Reshaping a minibinder against a plasmid stabilization protein

The starting design is a helical minibinder of 89 residues. It lays its third helix across a mostly helical face of the target, a plasmid stabilization protein from Cyanophyceae, with its second and fourth helices supporting the edges. All structures and binding changes here are computed predictions, not experimental observations.

Target sequence: MQVEFRKTFKQDLRDIKDRKVLERIRAAIEEVENASSLLSVANVKSIQGHVGYYRIRIGDFRLGLYLDKSVVAFVRVLHRKEMYRYFP

Starting binder sequence: MRRLSRREIERLAEEMIRRLLAVARRSSGPLAREIRRYVRRVERRKRRRSPAYIFYLIFYALILLASSGGFTRREAEELERLIRELDAQ

Structure prediction before any mutation:
């Protein structure tokens, strides 16, 4: 699938200093790029009540995604406690 | 509001790669191998005409900088400056 990176996602990434978390985020981005369907990606779920919005679980972190047709936007990457406050 | 030209962005990206490779040349072991691996990944994306090439360059630099004990303070500061300049675009 085609991927895009929102400014908010880039800002969130700069705050992550854990190498292992960053490597798992990199692997998840590549998995989305290589996938034909977002729901086939490991640890992905749709966000109830928010059409087109998904999250990927990476340990205590969450990737917030938006799917428009076949383009996946990476919107946020936040700790799980903050994700439900600020995403969507 | 001042935006960098495409040529200026390319020069900054090339400088980041040069600085990473300079660290790899002075290093031995895992950091040098990781730098070379990530530089190869970035260069493949550029050849594939990936629209997110600059994002991946910045992101791979962030991953490498998160490694403990590998970069001198000066090396890390210079890479972080380049990241800030590229990310402002």
């Amino acid at each position: 699938m085609q991927v895009e990176f929102r400014k908010t996602f880039k800002q969130d990434l700069r705050d992550i200093k854990d190498r292992k978390v960053l490597e798992r985020i990199r692997a998840a981005i590549e998995e989305v790029e290589n996938a034909s369907s977002l729901l086939s990606v490991a640890n992905v779920k749709s966000i109830q009540g928010h059409v087109g919005y998904y999250r990927i679980r990476i340990g205590d972190f969450r990737l917030g995604l938006y799917l428009d047709k076949s383009v996946v936007a990476f919107v946020r990457v936040l700790h799980r406690k903050e994700m439900y406050r600020y995403f969507p | 509001m001042r935006r960098l030209s495409r040529r200026e962005i390319e020069r900054l990206a090339e400088e980041m790669i040069r600085r990473l490779l300079a660290v790899a040349r002075r290093s031995s072991g895992p950091l040098a191998r990781e730098i070379r691996r990530y530089v190869r990944r970035v260069e493949r994306r550029k050849r594939r005409r990936s629209p997110a090439y600059i994002f991946y360059l910045i992101f791979y630099a962030l991953i490498l900088l998160a490694s403990s004990g590998g970069f001198t303070r000066r090396e890390a500061e210079e890479l972080e400056r380049l990241i800030r300049e590229l990310d402002a675009q």

At the centre, binder Phe55, Tyr56, Phe59 and Ile63 cover a hydrophobic patch that includes target Phe5, Phe9, Leu13, Leu22 and Ile29. Salt bridges line the rim, joining binder Glu34 and Asp87 to target Arg19 and Arg14, and binder Arg41 and Arg45 to an acidic stretch around target Glu30 and Glu33.

The first mutant pairs Tyr38Asp with Phe55Met. Binder Tyr38 hydrogen bonds to target Glu23 and rests on Arg26, while Phe55 nestles among target Phe5, Phe9, Lys10, Leu13 and Ile29. In the model, the pair appears to compromise binding. Asp38 finds no lasting partner, and Met55 no longer reaches Leu13 or Ile29. Losing either ring could be responsible.

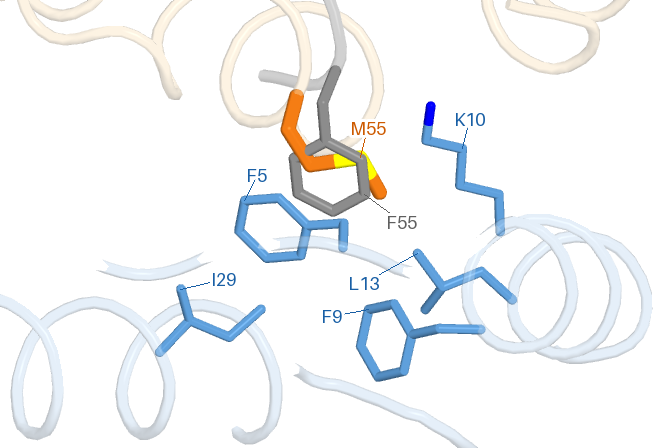
Phe55Met beside target Phe5, Phe9, Leu13 and Ile29, with the old side chain gray, the new one orange and target residues blue. Here and below, any dashes link polar atoms that lie close in one sampled model; the discussion ignores those that don't recur across predictions.

Back on the starting design, Glu34Gln and Tyr60Ile change the binder's salt bridge to target Arg19 and a ring lying against target Arg26. Under these mutations, predicted affinity goes down. Neutral Gln34 lets go of Arg19, and Ile60 only grazes Arg26, so both may contribute.

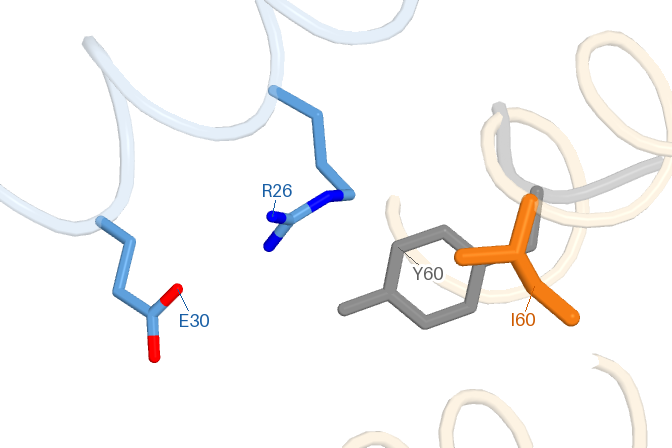
Tyr60Ile beside target Arg26 and Glu30.

Phe55His and Phe59Tyr alter the central rings, the first seated by target Phe5 and Phe9, the second against target Leu13, Leu22, Ile25, Arg26 and Ile29. The prediction is a steep decline from the running best, still the starting design. The binder shifts, leaving His55 brushing target Lys10 and Tyr59 touching only Leu13. Polar groups probably suit this greasy patch poorly.

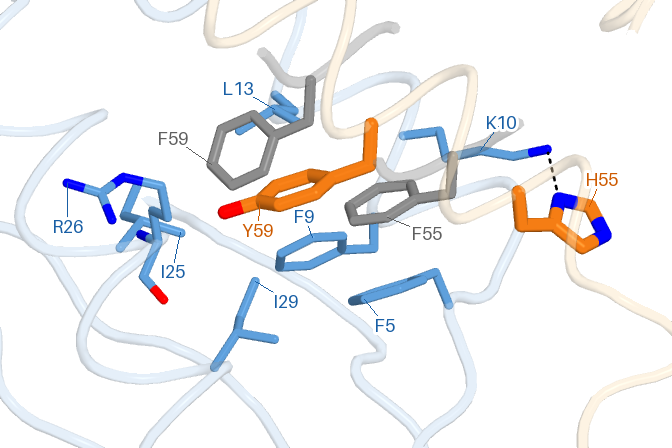
Phe59Tyr and Phe55His among target Phe5, Phe9, Leu13, Ile25 and Ile29.

Leu12Ile, Ala52Ser and Ile63Met come together. Binder Leu12, in the first helix, has no stable target contact, while Ala52 touches target Phe5 and Ile63 meets target Leu22, Glu23 and Arg26. The trio appears to boost modelled binding and becomes the running best. Each position keeps its partners, while nearby binder Arg41 trades its salt bridge with target Glu30 for packing against Arg26. Flexible methionine may fit more comfortably, but no single mutation can take the credit.

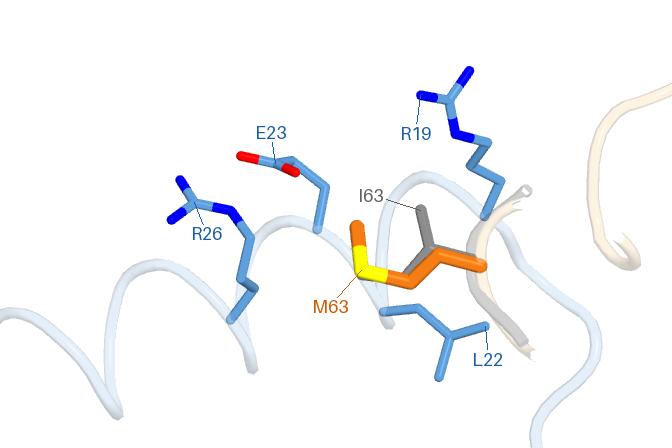
Ile63Met beside target Arg19, Leu22, Glu23 and Arg26.

On that new background, Ala66Ile enlarges a small binder residue tucked against target Arg19. Predicted affinity falls sharply. Ile66 contacts target Lys17 instead, while binder Met63 and Ser67 engage Arg19. A bulky, branched side chain may not fit where alanine sits.

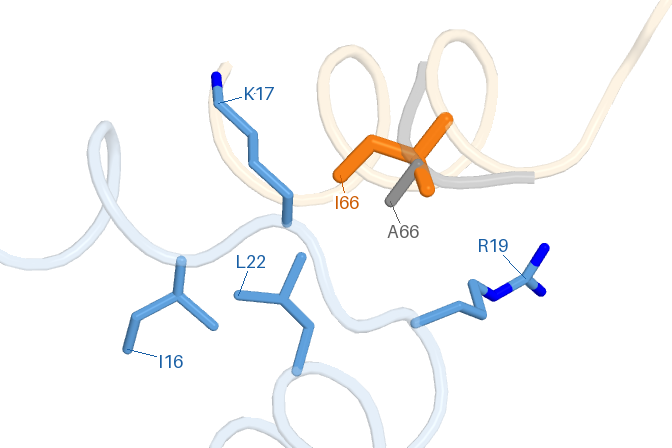
Ala66Ile near target Ile16, Lys17, Arg19 and Leu22.

Leu62Ala trims a binder residue that leans on target Arg14, and Met63Ile restores the original side chain over target Leu22, Glu23 and Arg26. Computed affinity declines from the running best. Ile63 keeps those neighbours, but Ala62 loses touch with the target. The missing leucine packing is a plausible cause, though the reversion may also matter.

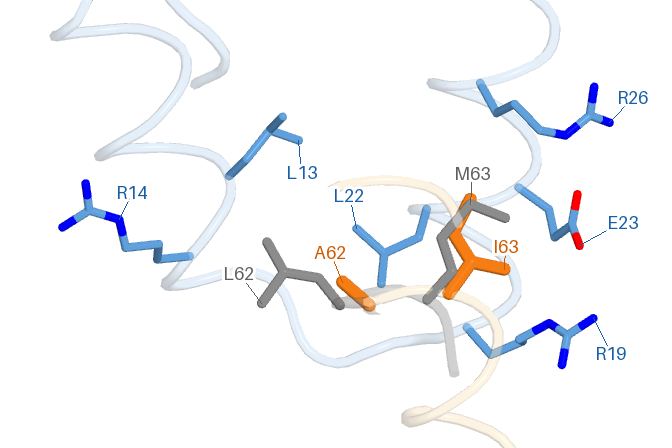
Met63Ile and Leu62Ala facing target Arg14, Leu22, Glu23 and Arg26.

Tyr60Asp replaces the binder ring on target Arg26, and Asp87Tyr replaces the acid paired with target Arg14. Together they appear to compromise predicted binding severely. Asp60 forms a salt bridge with Arg26, while Tyr87 lies against target Lys10 and Arg14 without a charge to offer. The new ion pair apparently cannot repay what is lost.

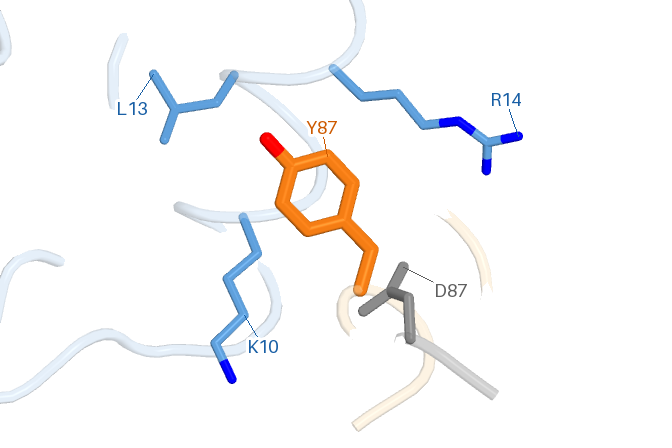
Asp87Tyr beside target Lys10, Leu13 and Arg14.

The next mutant combines Arg41Gln, Phe55His and Tyr56Trp. Binder Arg41 pairs with target Glu23 and lies along Arg26, Phe55 fills the hydrophobic patch, and Tyr56 touches target Phe5 and Ile29 while hydrogen bonding to Glu33. Under these changes, expected affinity goes down. Gln41 disengages, His55 moves toward target Glu4 and the Phe5 backbone, and Trp56 spreads over target Arg26, Ile29, Glu30 and Glu33. Vacating the phenylalanine's seat may be costly, but the effects cannot be separated.

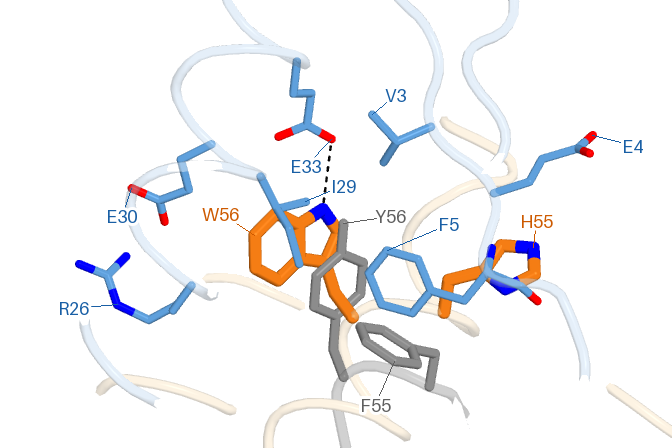
Tyr56Trp and Phe55His near target Glu4, Phe5, Arg26, Ile29 and Glu33.

Arg41Asp reverses the binder charge facing target Glu23, while Asp87Glu lengthens the acid on target Arg14. The model puts this mutant far below the running best. Asp41 holds no contact, whereas Glu87 keeps the salt bridge and also touches target Lys10. Losing the arginine probably hurts, though the contacts do not explain so large a drop.

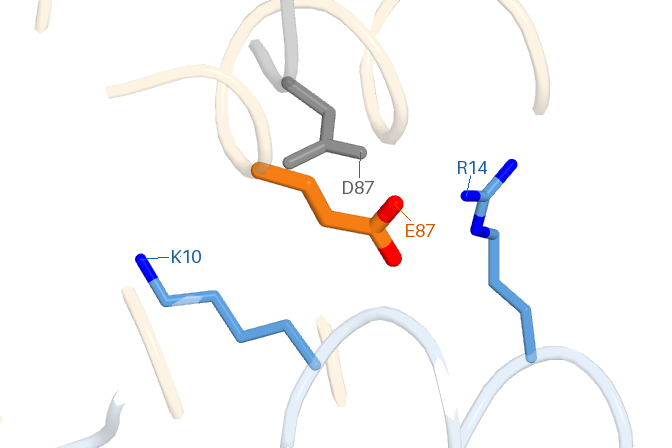
Asp87Glu beside target Lys10 and Arg14.

Tyr60Asp now comes alone, again removing the binder ring from target Arg26. It appears to weaken modelled binding greatly. Asp60 makes its salt bridge to Arg26, but binder Tyr56 leaves target Phe5 and binder Ala66 leaves target Arg19. Alongside the isoleucine variant, this suggests that a broad ring against the arginine is worth more than an opposite charge.

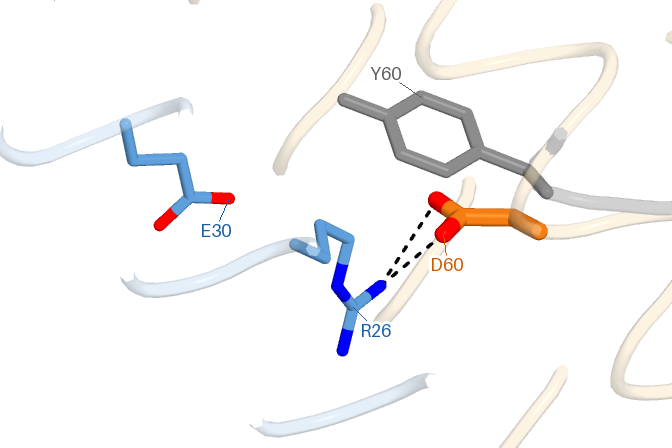
Tyr60Asp beside target Arg26 and Glu30.

Arg41Asp by itself replaces the binder arginine that contacts target Glu23 and Arg26. Predicted affinity goes down. Asp41 sits near target Glu30, where like charges probably repel. The drop is milder than with Asp87Glu included, suggesting that the longer acid adds a cost in that pairing.

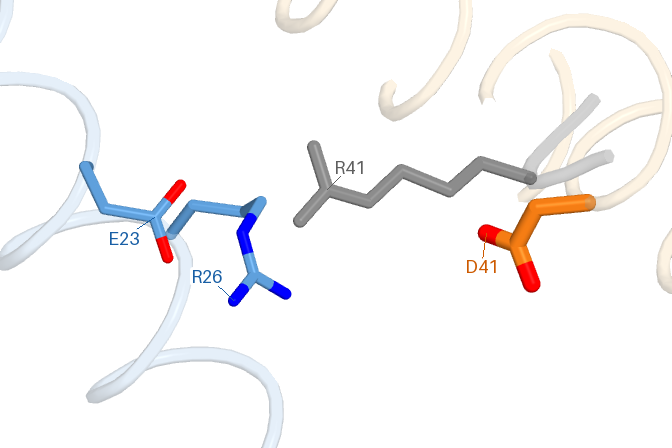
Arg41Asp near target Glu23 and Arg26.

Phe55Leu, Tyr56Phe and Gln89Glu change the two binder rings over target Phe5 and Ile29, plus a terminal residue with no regular partner. The computed result is a decline from the running best. The binder docks differently, with Phe56 taking over much of the patch that Phe55 held, and neither Leu55 nor Glu89 engaging. The patch seems to prefer an aromatic ring.

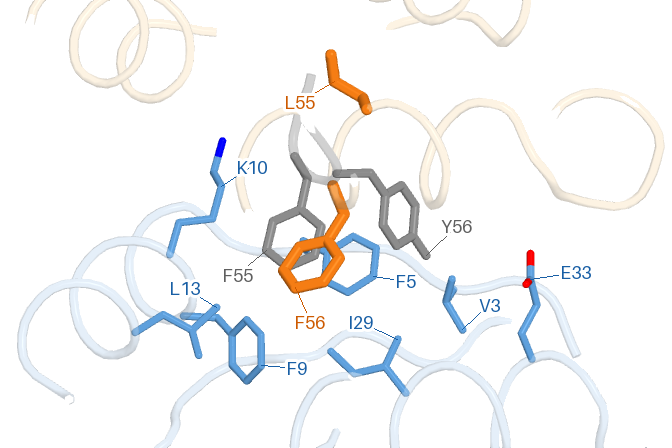
Tyr56Phe and Phe55Leu among target Phe5, Phe9, Leu13, Ile29 and Glu33.

Phe59Leu shrinks the binder ring that contacts target Leu13, Leu22, Ile25, Arg26 and Ile29. It appears to boost predicted binding and is carried forward. Leu59 retains only Arg26, while binder Tyr56 settles against target Glu30 and Glu33, and binder Tyr38 hydrogen bonds to target Arg19. Leucine's own contacts do not explain the gain, but a smaller nonpolar residue may let its neighbours seat better.

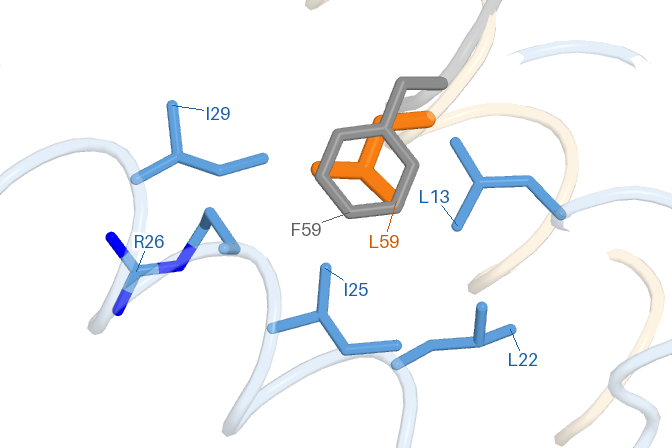
Phe59Leu among target Leu13, Leu22, Ile25, Arg26 and Ile29.

Asp87Ala removes the binder acid that now rests on target Lys10 and pairs with Arg14. Under this mutation, modelled affinity drops steeply. Ala87 only skims Lys10, and binder Leu62 also loses Arg14. In this background, the salt bridge seems to help hold that edge in place.

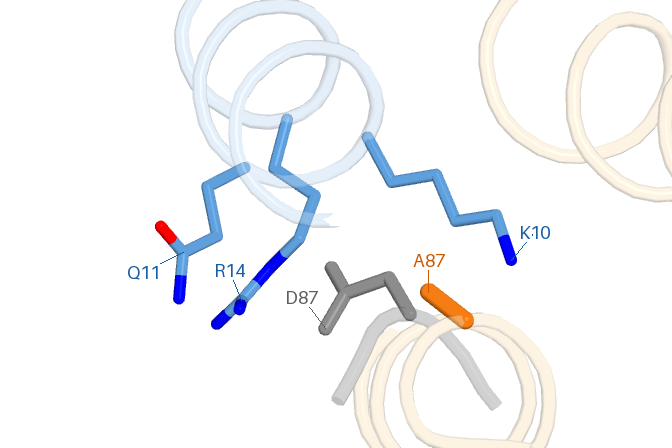
Asp87Ala beside target Lys10, Gln11 and Arg14.

Glu34Arg, Phe55Ser and Leu86Gln alter the binder's partner for target Arg19, its ring in the hydrophobic patch, and a leucine grazing target Lys10. The prediction falls far short of the running best. The binder slides, Arg34 faces the like charge of Arg19, and neither Ser55 nor Gln86 holds a contact. Repulsion and lost hydrophobic burial are both likely contributors.

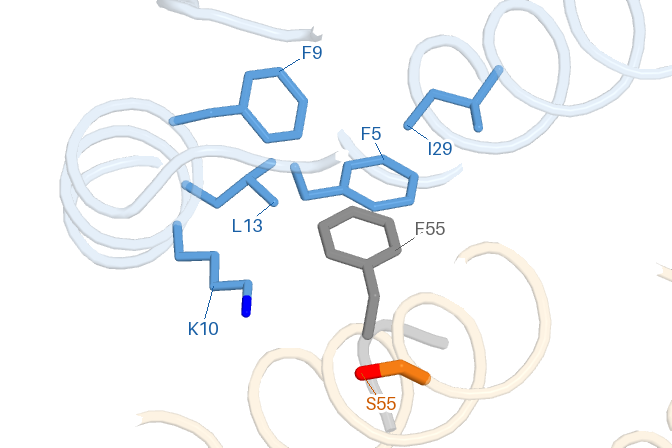
Phe55Ser facing target Phe5, Phe9, Lys10, Leu13 and Ile29.

Glu34His, Tyr38Trp and Ala66Arg change binder residues that meet target Arg19 through a salt bridge, a hydrogen bond and packing, respectively. In the model, the set appears to compromise binding. His34 disengages and Trp38 turns to target Arg26. Arg66 hydrogen bonds to the backbone of target Arg14 and Ile16 but lies near positive Lys17. Those new bonds may not offset the looser hold on Arg19.

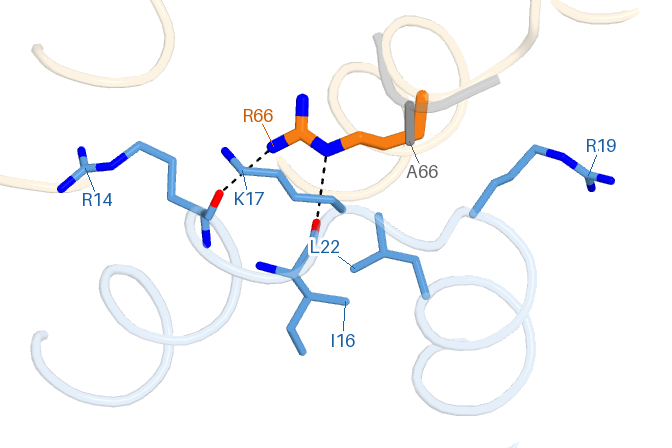
Ala66Arg near target Arg14, Ile16, Lys17 and Arg19.

Tyr56Trp and Asp87Ala replace the binder ring on target Glu30 and Glu33 and the acid paired with target Arg14. Under this pair, predicted affinity goes up, and both are kept. Trp56 gives up the hydrogen bond to Glu33 but spans target Arg26, Ile29 and Glu30. Ala87 sits against target Lys10 and Arg14, and binder Met63 gains a backbone hydrogen bond to target Arg19. Since Asp87Ala alone fares so poorly, tryptophan makes the difference here, perhaps by seating the helix so that the salt bridge matters less.

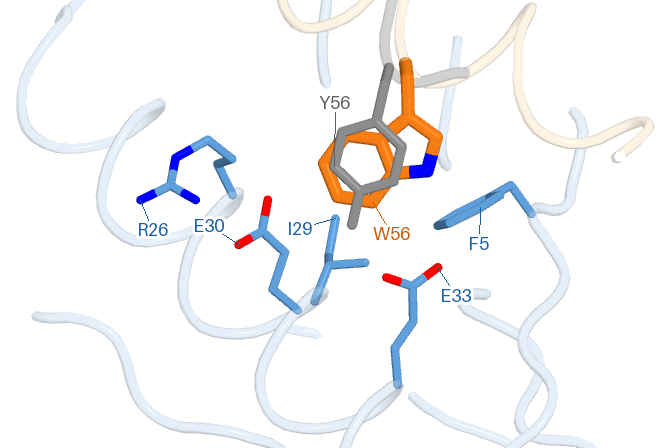
Tyr56Trp among target Phe5, Arg26, Ile29, Glu30 and Glu33.

This mutant is the best overall and is predicted to bind far better than the starting design. It carries Leu12Ile, Ala52Ser, Tyr56Trp, Phe59Leu, Ile63Met and Asp87Ala.

Final binder sequence: MRRLSRREIERIAEEMIRRLLAVARRSSGPLAREIRRYVRRVERRKRRRSPSYIFWLILYALMLLASSGGFTRREAEELERLIRELAAQ

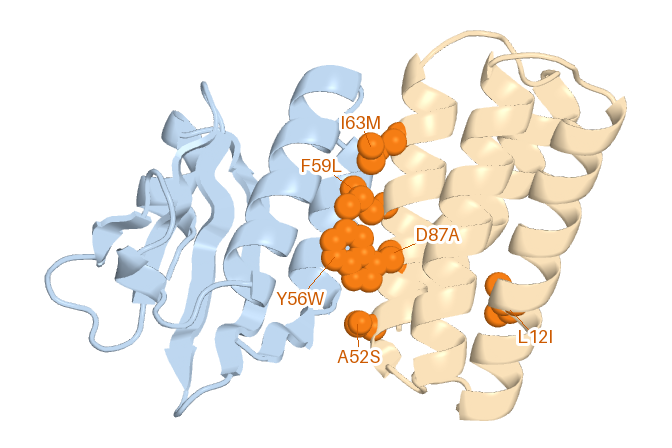
The final complex, with the target pale blue, the binder pale orange and side chains that differ from the start as orange spheres.

Against this target, the predictions favor an interface carried by the binder's third helix. They prefer phenylalanine at 55 for the patch around target Phe5, Phe9 and Leu13, tryptophan at 56 across target Arg26, Ile29 and Glu30, and leucine at 59 with tyrosine at 60 against Arg26. Binder position 66 does best small, while support for Leu62 and Met63 comes only from combined mutations.

At the rim, the favored designs keep binder Glu34 opposite target Arg19, and arginines at 41 and 45 near the target's glutamates. Binder Asp87 gives way successfully only to alanine accompanied by Trp56. The predictions argue against polar replacements at 55, acids at 41 or 60 and bulk at 66, even when the change offers a new hydrogen bond or salt bridge.